# Nanobody variants against a Pseudomonas DUF3077 protein

The target was a DUF3077 domain-containing protein from Pseudomonas.

Target sequence: MANEPLPELVITGPINRVMELEGKRYALEFVRALGASIRREPIRTKAIADLTRYAVAHPSSVASGIKQVIDMLREA

Starting nanobody, numbered sequentially along the chain: QVQLVETGGGLVQPGGSLRLSCTASGFSVSDKSSNWVRQAPGKGLEWLSSISRSGDEILYADSVKGRFTISRDNAKNTLYLQMNSLQPDDTAVYFCAKTSPSNHPPPRAYWGQGTQVTVSS

This is the structural model for those sequences.
């Protein structure tokens, strides 16, 4: 998917809460590791892109949890 | 130089079968989680199936469960997707994707170029 815009993250079907929590925890851990640098827009934009491309390659329940963190980053 | 190459796409009639292959170079298929994802014309990406690094955990989307089977051959460094009972709604570009393990941030994903599958009478 080189040189393409960010894919649309489609969440479908019933959500398994355990898998959703796993995805959310993973994404939070990644954001936490970036620390204060997440406040800088180029870094935040890249983090959102990285998480999005990662999430679309995972089951919808995991992707749902990752999307919660993506949405948090967009609102900050 | 990490590369993923999908093959095996083509034109098939409804009810037919195809087997897609994804051959990896620059890393072993057992080093990362392996995933199949598709994109229908004008639609977003839809996750289909995953197999864990160990091969012990296999998951399917409800839309393909019972019709599609993910597998891999570590000796050939190749991931497979066996697709049976194909219907016109399965028409899409099919991608393989390799992702970093959940216990190893940062989130990294590697994608192939895709292979076209067309289901039409």

All structures and binding outcomes described here were computed, and none was measured.

## 1. Asn35→Val + Thr99→Tyr

Predicted binding was weaker than the start's with Asn35→Val in CDR1 and Thr99→Tyr in CDR3. Both changes added nonpolar surface, but neither this mutant nor the start could be placed reliably on the target, so contacts could not explain the difference.

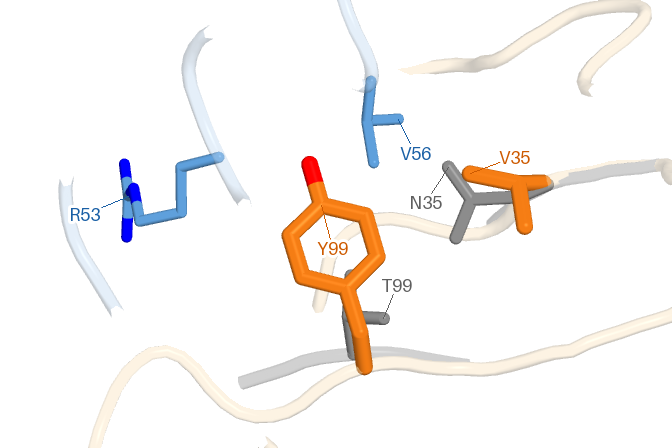
Asn35→Val + Thr99→Tyr near target Arg53 and Val56, with the old binder laid onto the new pose, old side chains in gray, new ones in orange and target residues in blue. Throughout, dashed lines are the polar contacts of just the one model drawn; some don't hold up in repeat predictions, and the text doesn't count them.

## 2. Pro107→Phe + Arg108→Pro

The CDR3 pair Pro107→Phe + Arg108→Pro was computed to be unfavorable relative to the start. It added an aromatic ring, removed a positive charge and moved a backbone-restricting proline one place along. The binding mode remained uncertain.

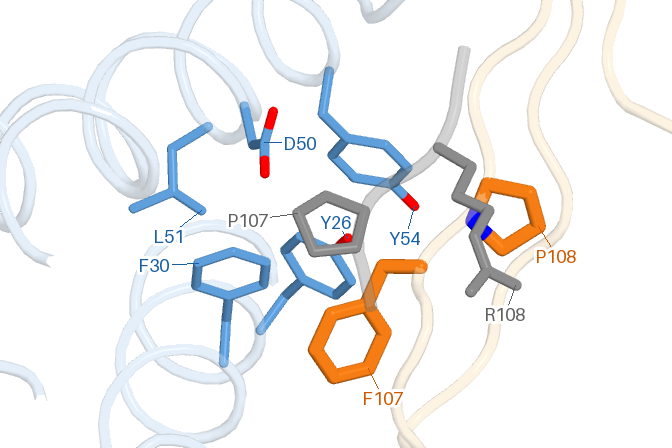
Pro107→Phe + Arg108→Pro with target Tyr26, Phe30, Asp50, Leu51 and Tyr54.

## 3. Ser50→Tyr + Pro107→Trp

Combining Ser50→Tyr in CDR2 with Pro107→Trp in CDR3 gave weaker predicted binding than the start. Large aromatic side chains can bury much surface, but these produced no dependable complex to interpret.

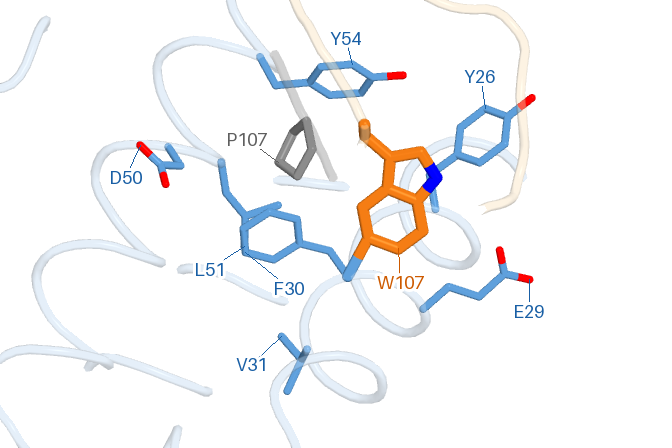
Pro107→Trp among target residues including Tyr26, Phe30, Leu51 and Tyr54.

## 4. Val29→Ile + Thr99→Ile

With Val29→Ile in CDR1 and Thr99→Ile in CDR3, the nanobody was predicted to bind more weakly than the start. One change lengthened a nonpolar side chain, and the other replaced a hydroxyl with hydrocarbon. The placement was too uncertain to suggest a cause.

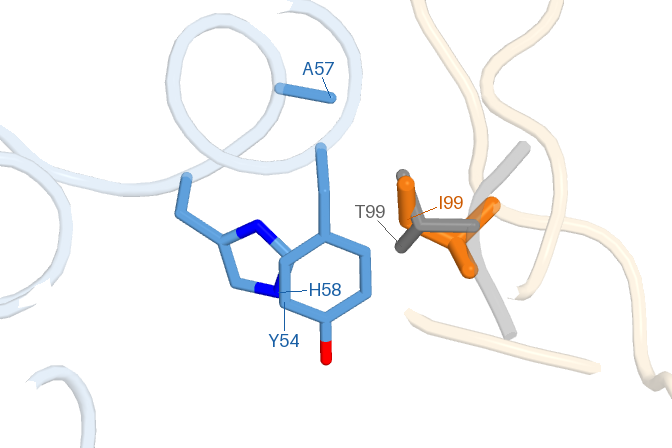
Thr99→Ile beside target Tyr54, Ala57 and His58.

## 5. Pro106→Met + Pro107→Trp

Pro106→Met + Pro107→Trp was computed to be unfavorable, leaving the start as the best design so far. Removing adjacent prolines may have loosened CDR3, though there was no trustworthy pose against which to check that idea.

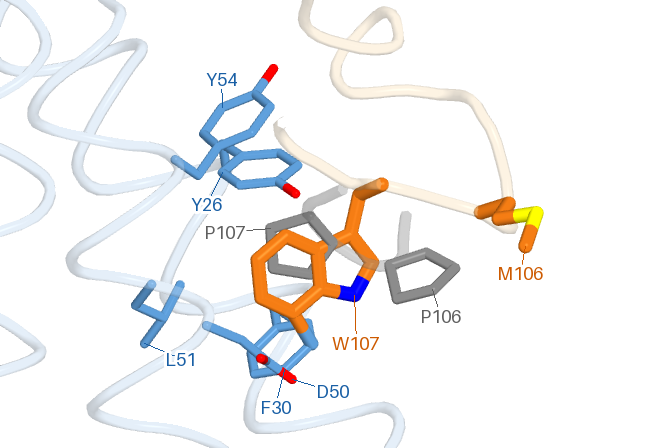
Pro106→Met + Pro107→Trp with target Tyr26, Phe30, Asp50, Leu51 and Tyr54.

## 6. Ser102→Leu

The single CDR3 change Ser102→Leu made predicted binding far stronger, and this mutant became the best design so far. The complex now had a well-defined arrangement, with binder Leu102 nestled against target Glu22, Tyr26, Tyr54, His58 and Val62. Leucine probably filled a largely aromatic and nonpolar hollow for which serine was too small and polar, anchoring the loop.

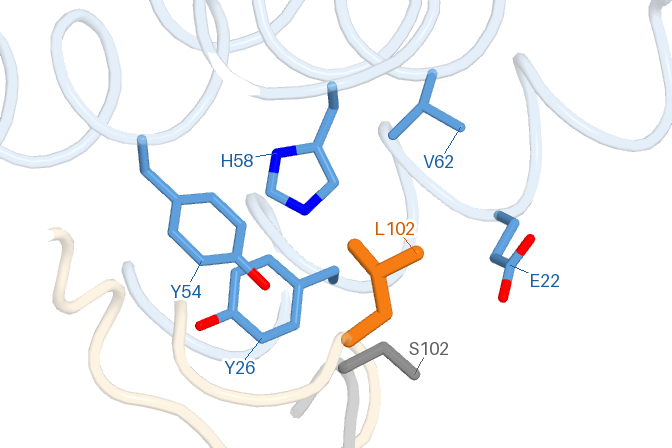
Ser102→Leu among target Glu22, Tyr26, Tyr54, His58 and Val62.

## 7. Asn35→Arg + Leu102→Trp

Asn35→Arg + Leu102→Trp left predicted binding far weaker than that of mutant 6. In that design, CDR1 Asn35 had grazed target Ala57 while CDR3 Leu102 occupied the hollow beside target Tyr26 and Tyr54. With the changes, the defined pose vanished. Either larger side chain could have crowded the interface, and their effects were not separated.

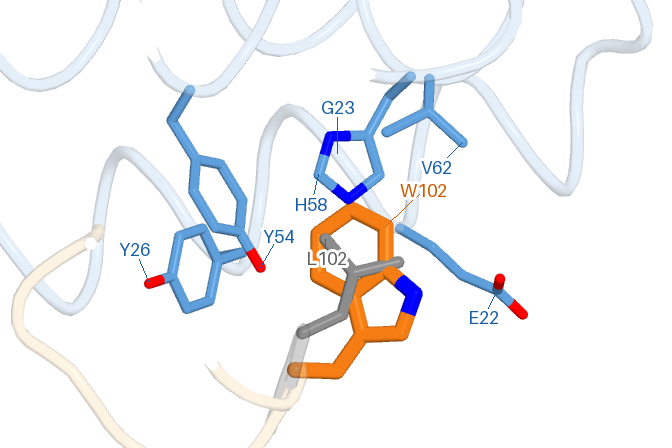
Leu102→Trp with target Glu22, Gly23, Tyr26, Tyr54, His58 and Val62.

## 8. Thr99→Ile + Pro105→Ser

The CDR3 changes Thr99→Ile + Pro105→Ser were computed to be highly unfavorable against mutant 6. Binder Ile99 kept threonine's contacts with target Tyr54 and His58 and added Ala57. However, binder Pro105 had rested against target Tyr26, Glu29 and Phe30, and serine made no consistent contact.

Elsewhere, binder Leu102 lost target Glu22, binder Pro107 lost target Asp50, and the backbone of binder Pro106 lost its hydrogen bond to target Tyr26. Binder Asn35 and Leu45 gained hydrogen bonds to the target backbone at Ala57 and Glu8, respectively, and binder Leu59 met target Pro59. These gains apparently did not offset the loosening of CDR3.

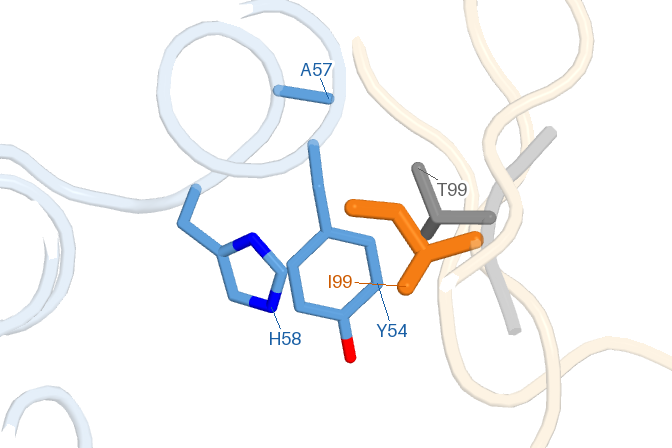
Thr99→Ile alongside target Tyr54, Ala57 and His58.

## 9. Pro101→Asp + Ala109→Ile

Introducing Pro101→Asp + Ala109→Ile into CDR3 of mutant 6 made predicted binding much weaker. Binder Pro101 had brushed target Tyr26 and Tyr54, and binder Ala109 had sat against that same Tyr54. The mutant had no reliable placement. A charge beside the aromatic rings, lost proline rigidity or excess bulk at position 109 could each have contributed.

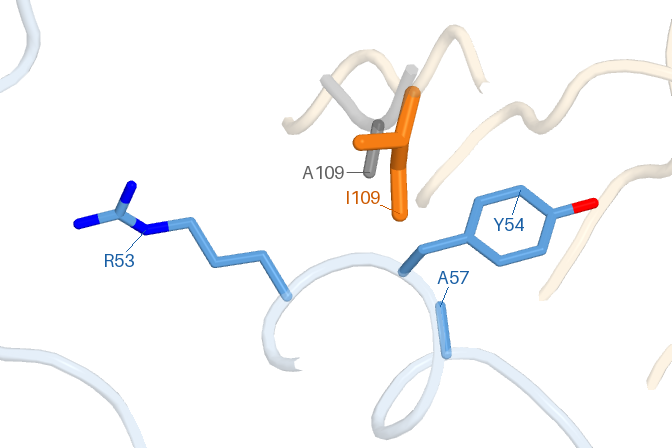
Ala109→Ile near target Arg53, Tyr54 and Ala57.

## 10. Ser100→Arg + Pro101→Leu

Ser100→Arg + Pro101→Leu, also in CDR3, was computed to be unfavorable compared with mutant 6. Binder position 100 kept its backbone hydrogen bond to target Tyr54, and position 101 still only skimmed target Tyr26 and Tyr54. Farther along, binder Pro105 lost contact with target Phe30, suggesting an indirect effect on how the loop lay.

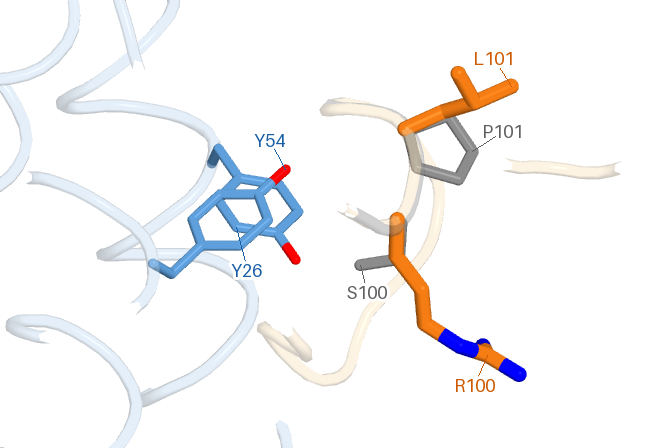
Ser100→Arg + Pro101→Leu beside target Tyr26 and Tyr54.

## 11. His104→Arg

His104→Arg left predicted binding essentially unchanged, and mutant 6 remained the best design so far. Both residues made only glancing contact with target Tyr26, consistent with a CDR3 side chain that contributed little to the interface.

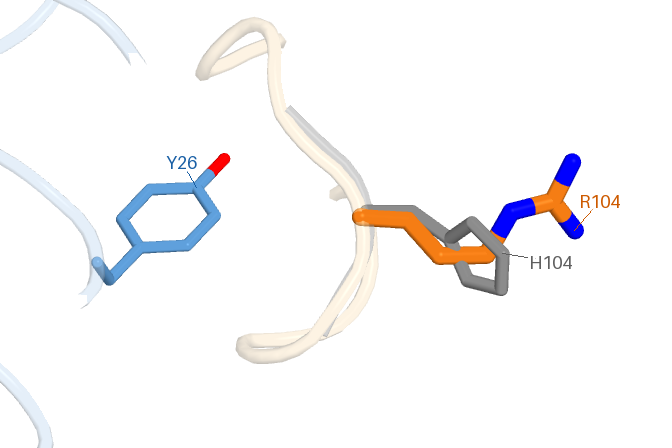
His104→Arg next to target Tyr26.

## 12. His104→Arg + Pro105→Leu

Predicted binding was stronger with His104→Arg + Pro105→Leu than in mutant 6, and both changes were carried forward. Binder Leu105 covered target Tyr26, Glu29 and Phe30, as proline had. The backbone of binder Arg104 formed a hydrogen bond to target Tyr26, while binder Pro107 lost contact with target Asp50.

Because His104→Arg alone had been neutral, the gain pointed to Leu105, either by itself or in concert with arginine. Leucine may have fitted the aromatic patch more closely or freed the neighboring backbone to make that bond.

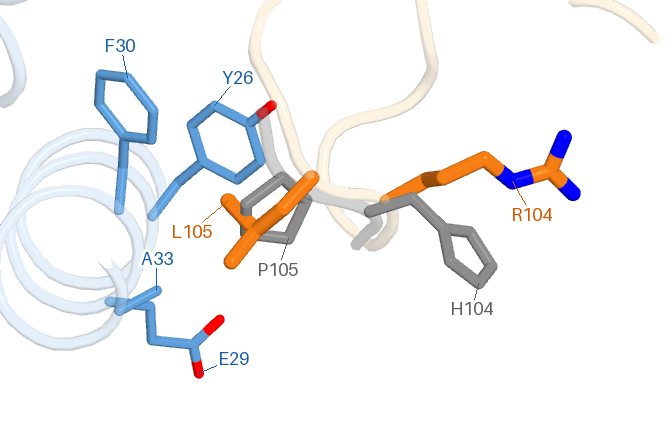
His104→Arg + Pro105→Leu with target Tyr26, Glu29, Phe30 and Ala33.

## 13. Lys32→Tyr + Arg108→Gln

Lys32→Tyr in CDR1 together with Arg108→Gln in CDR3 was computed to be favorable relative to mutant 12, making this the best design so far. The contacts did not explain why. Binder position 32 had no persistent target partner before or after, and position 108 stayed in marginal contact with target Tyr54. Removing two positive charges might have mattered, but neither change was tested alone.

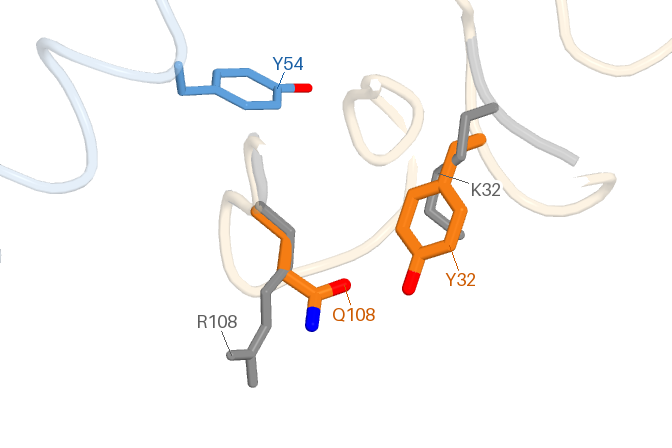
Lys32→Tyr + Arg108→Gln shown with target Tyr54.

## 14. Leu102→Trp + Pro107→Leu

With Leu102→Trp + Pro107→Leu in CDR3, predicted binding was far weaker than in mutant 13. Binder Trp102 retained leucine's contacts with target Tyr26, Tyr54 and Val62, reached His58, and formed hydrogen bonds to Glu22 and, through its own backbone, Tyr54. Binder Leu107 kept target Tyr26, Phe30 and Tyr54 but exchanged nonpolar Leu51 for charged Asp50, and binder Pro106 lost target Phe30.

Tryptophan's bulk or the missing proline may have distorted the loop enough to outweigh the new hydrogen bonds.

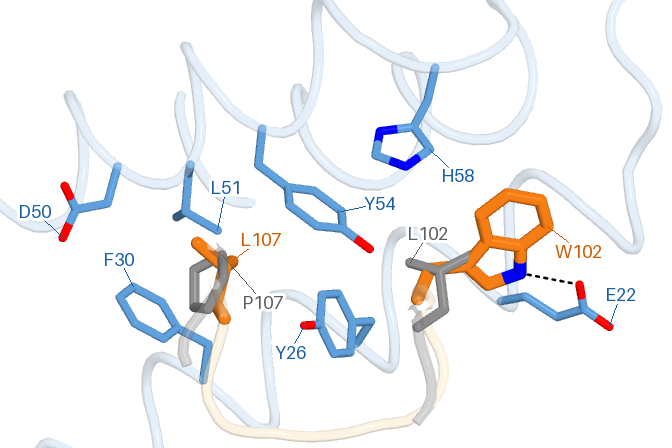
Leu102→Trp + Pro107→Leu with target Glu22, Tyr26, Phe30, Asp50, Leu51, Tyr54 and His58.

## 15. Leu102→Ser + Pro107→Ile

Leu102→Ser + Pro107→Ile was computed to be strongly unfavorable against mutant 13. Binder Leu102 and Pro107 had both leaned on target Tyr26 and Tyr54, and without them the binding mode became uncertain again. Given mutant 6, the return to serine was a likely cause, although Ile107 may have added to the loss.

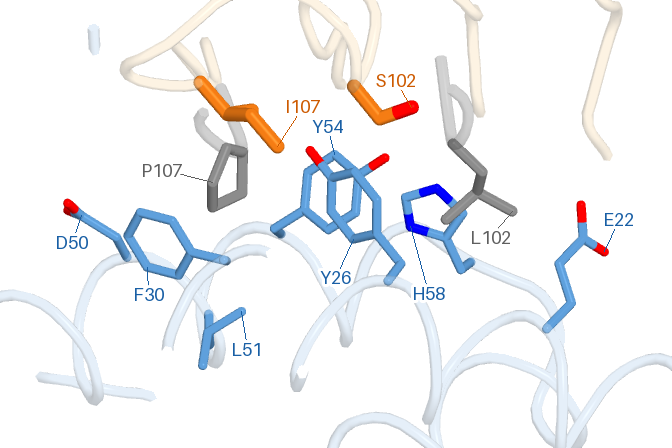
Leu102→Ser + Pro107→Ile laid onto the earlier design's pose, with target residues including Glu22, Tyr26, Phe30 and Tyr54.

## 16. Leu105→Asn

Leu105→Asn in CDR3 weakened predicted binding relative to mutant 13. Leucine had spanned target Tyr26, Glu29 and Phe30, whereas asparagine reached only Phe30. The two side chains are similar in size, so the polar amide was probably a poorer partner for the aromatic rings.

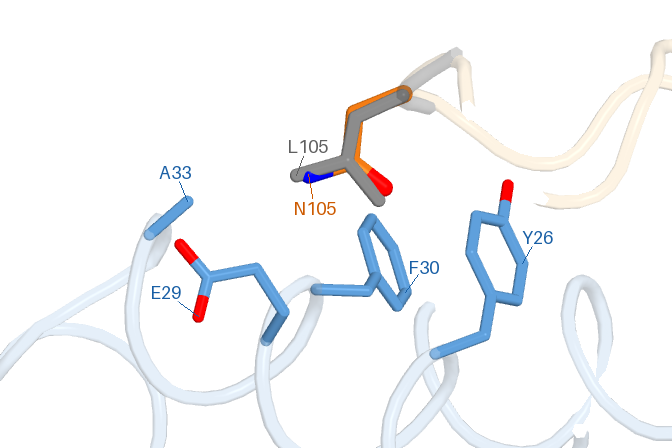
Leu105→Asn beside target Tyr26, Glu29, Phe30 and Ala33.

## Overall design and target preferences

Mutant 13 ranked highest, with a confidently modelled interface and far stronger predicted binding than the start. It carried Lys32→Tyr + Ser102→Leu + His104→Arg + Pro105→Leu + Arg108→Gln.

Final sequence: QVQLVETGGGLVQPGGSLRLSCTASGFSVSDYSSNWVRQAPGKGLEWLSSISRSGDEILYADSVKGRFTISRDNAKNTLYLQMNSLQPDDTAVYFCAKTSPLNRLPPQAYWGQGTQVTVSS

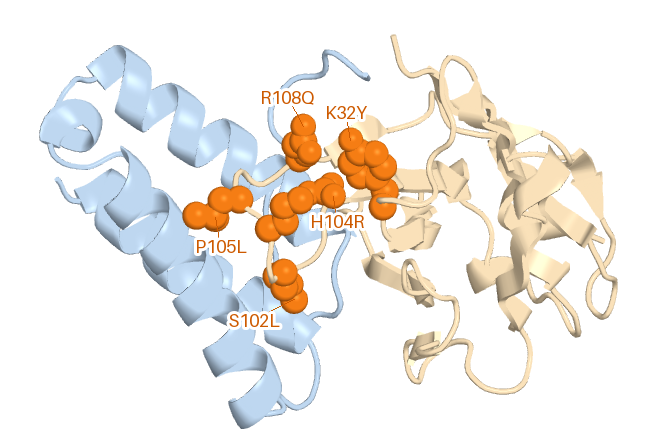
The whole final complex, with the target in pale blue, the binder in pale orange and side chains that differ from the start as orange spheres.

The predictions favored a nonpolar CDR3 surface laid across the target's helical residues Tyr26, Phe30 and Tyr54. The clearest preferences were for a medium-sized aliphatic side chain, leucine, at binder positions 102 and 105. Binder Pro106 and Pro107 extended that surface over target Phe30, and the compact Thr99 and Ala109 met target Tyr54. Binder positions 100 and 104 supplied backbone hydrogen bonds to target Tyr54 and Tyr26, respectively.

Outside CDR3, binder Asn35 contacted target Ala57. The framework residues Leu45, Trp47 and Trp111, which were never varied, together covered target Pro7 and Val56 through Pro59, with Trp111 also hydrogen-bonded to the backbone of target Arg53. Binder Tyr32 and Gln108 were favored as a pair despite little direct contact.

The predictions argued against small polar side chains at binder positions 102 and 105. They also disfavored tryptophan at 102, larger residues at 99 or 109, and replacing Pro101, Pro106 or Pro107, although those cautions rested entirely on paired changes.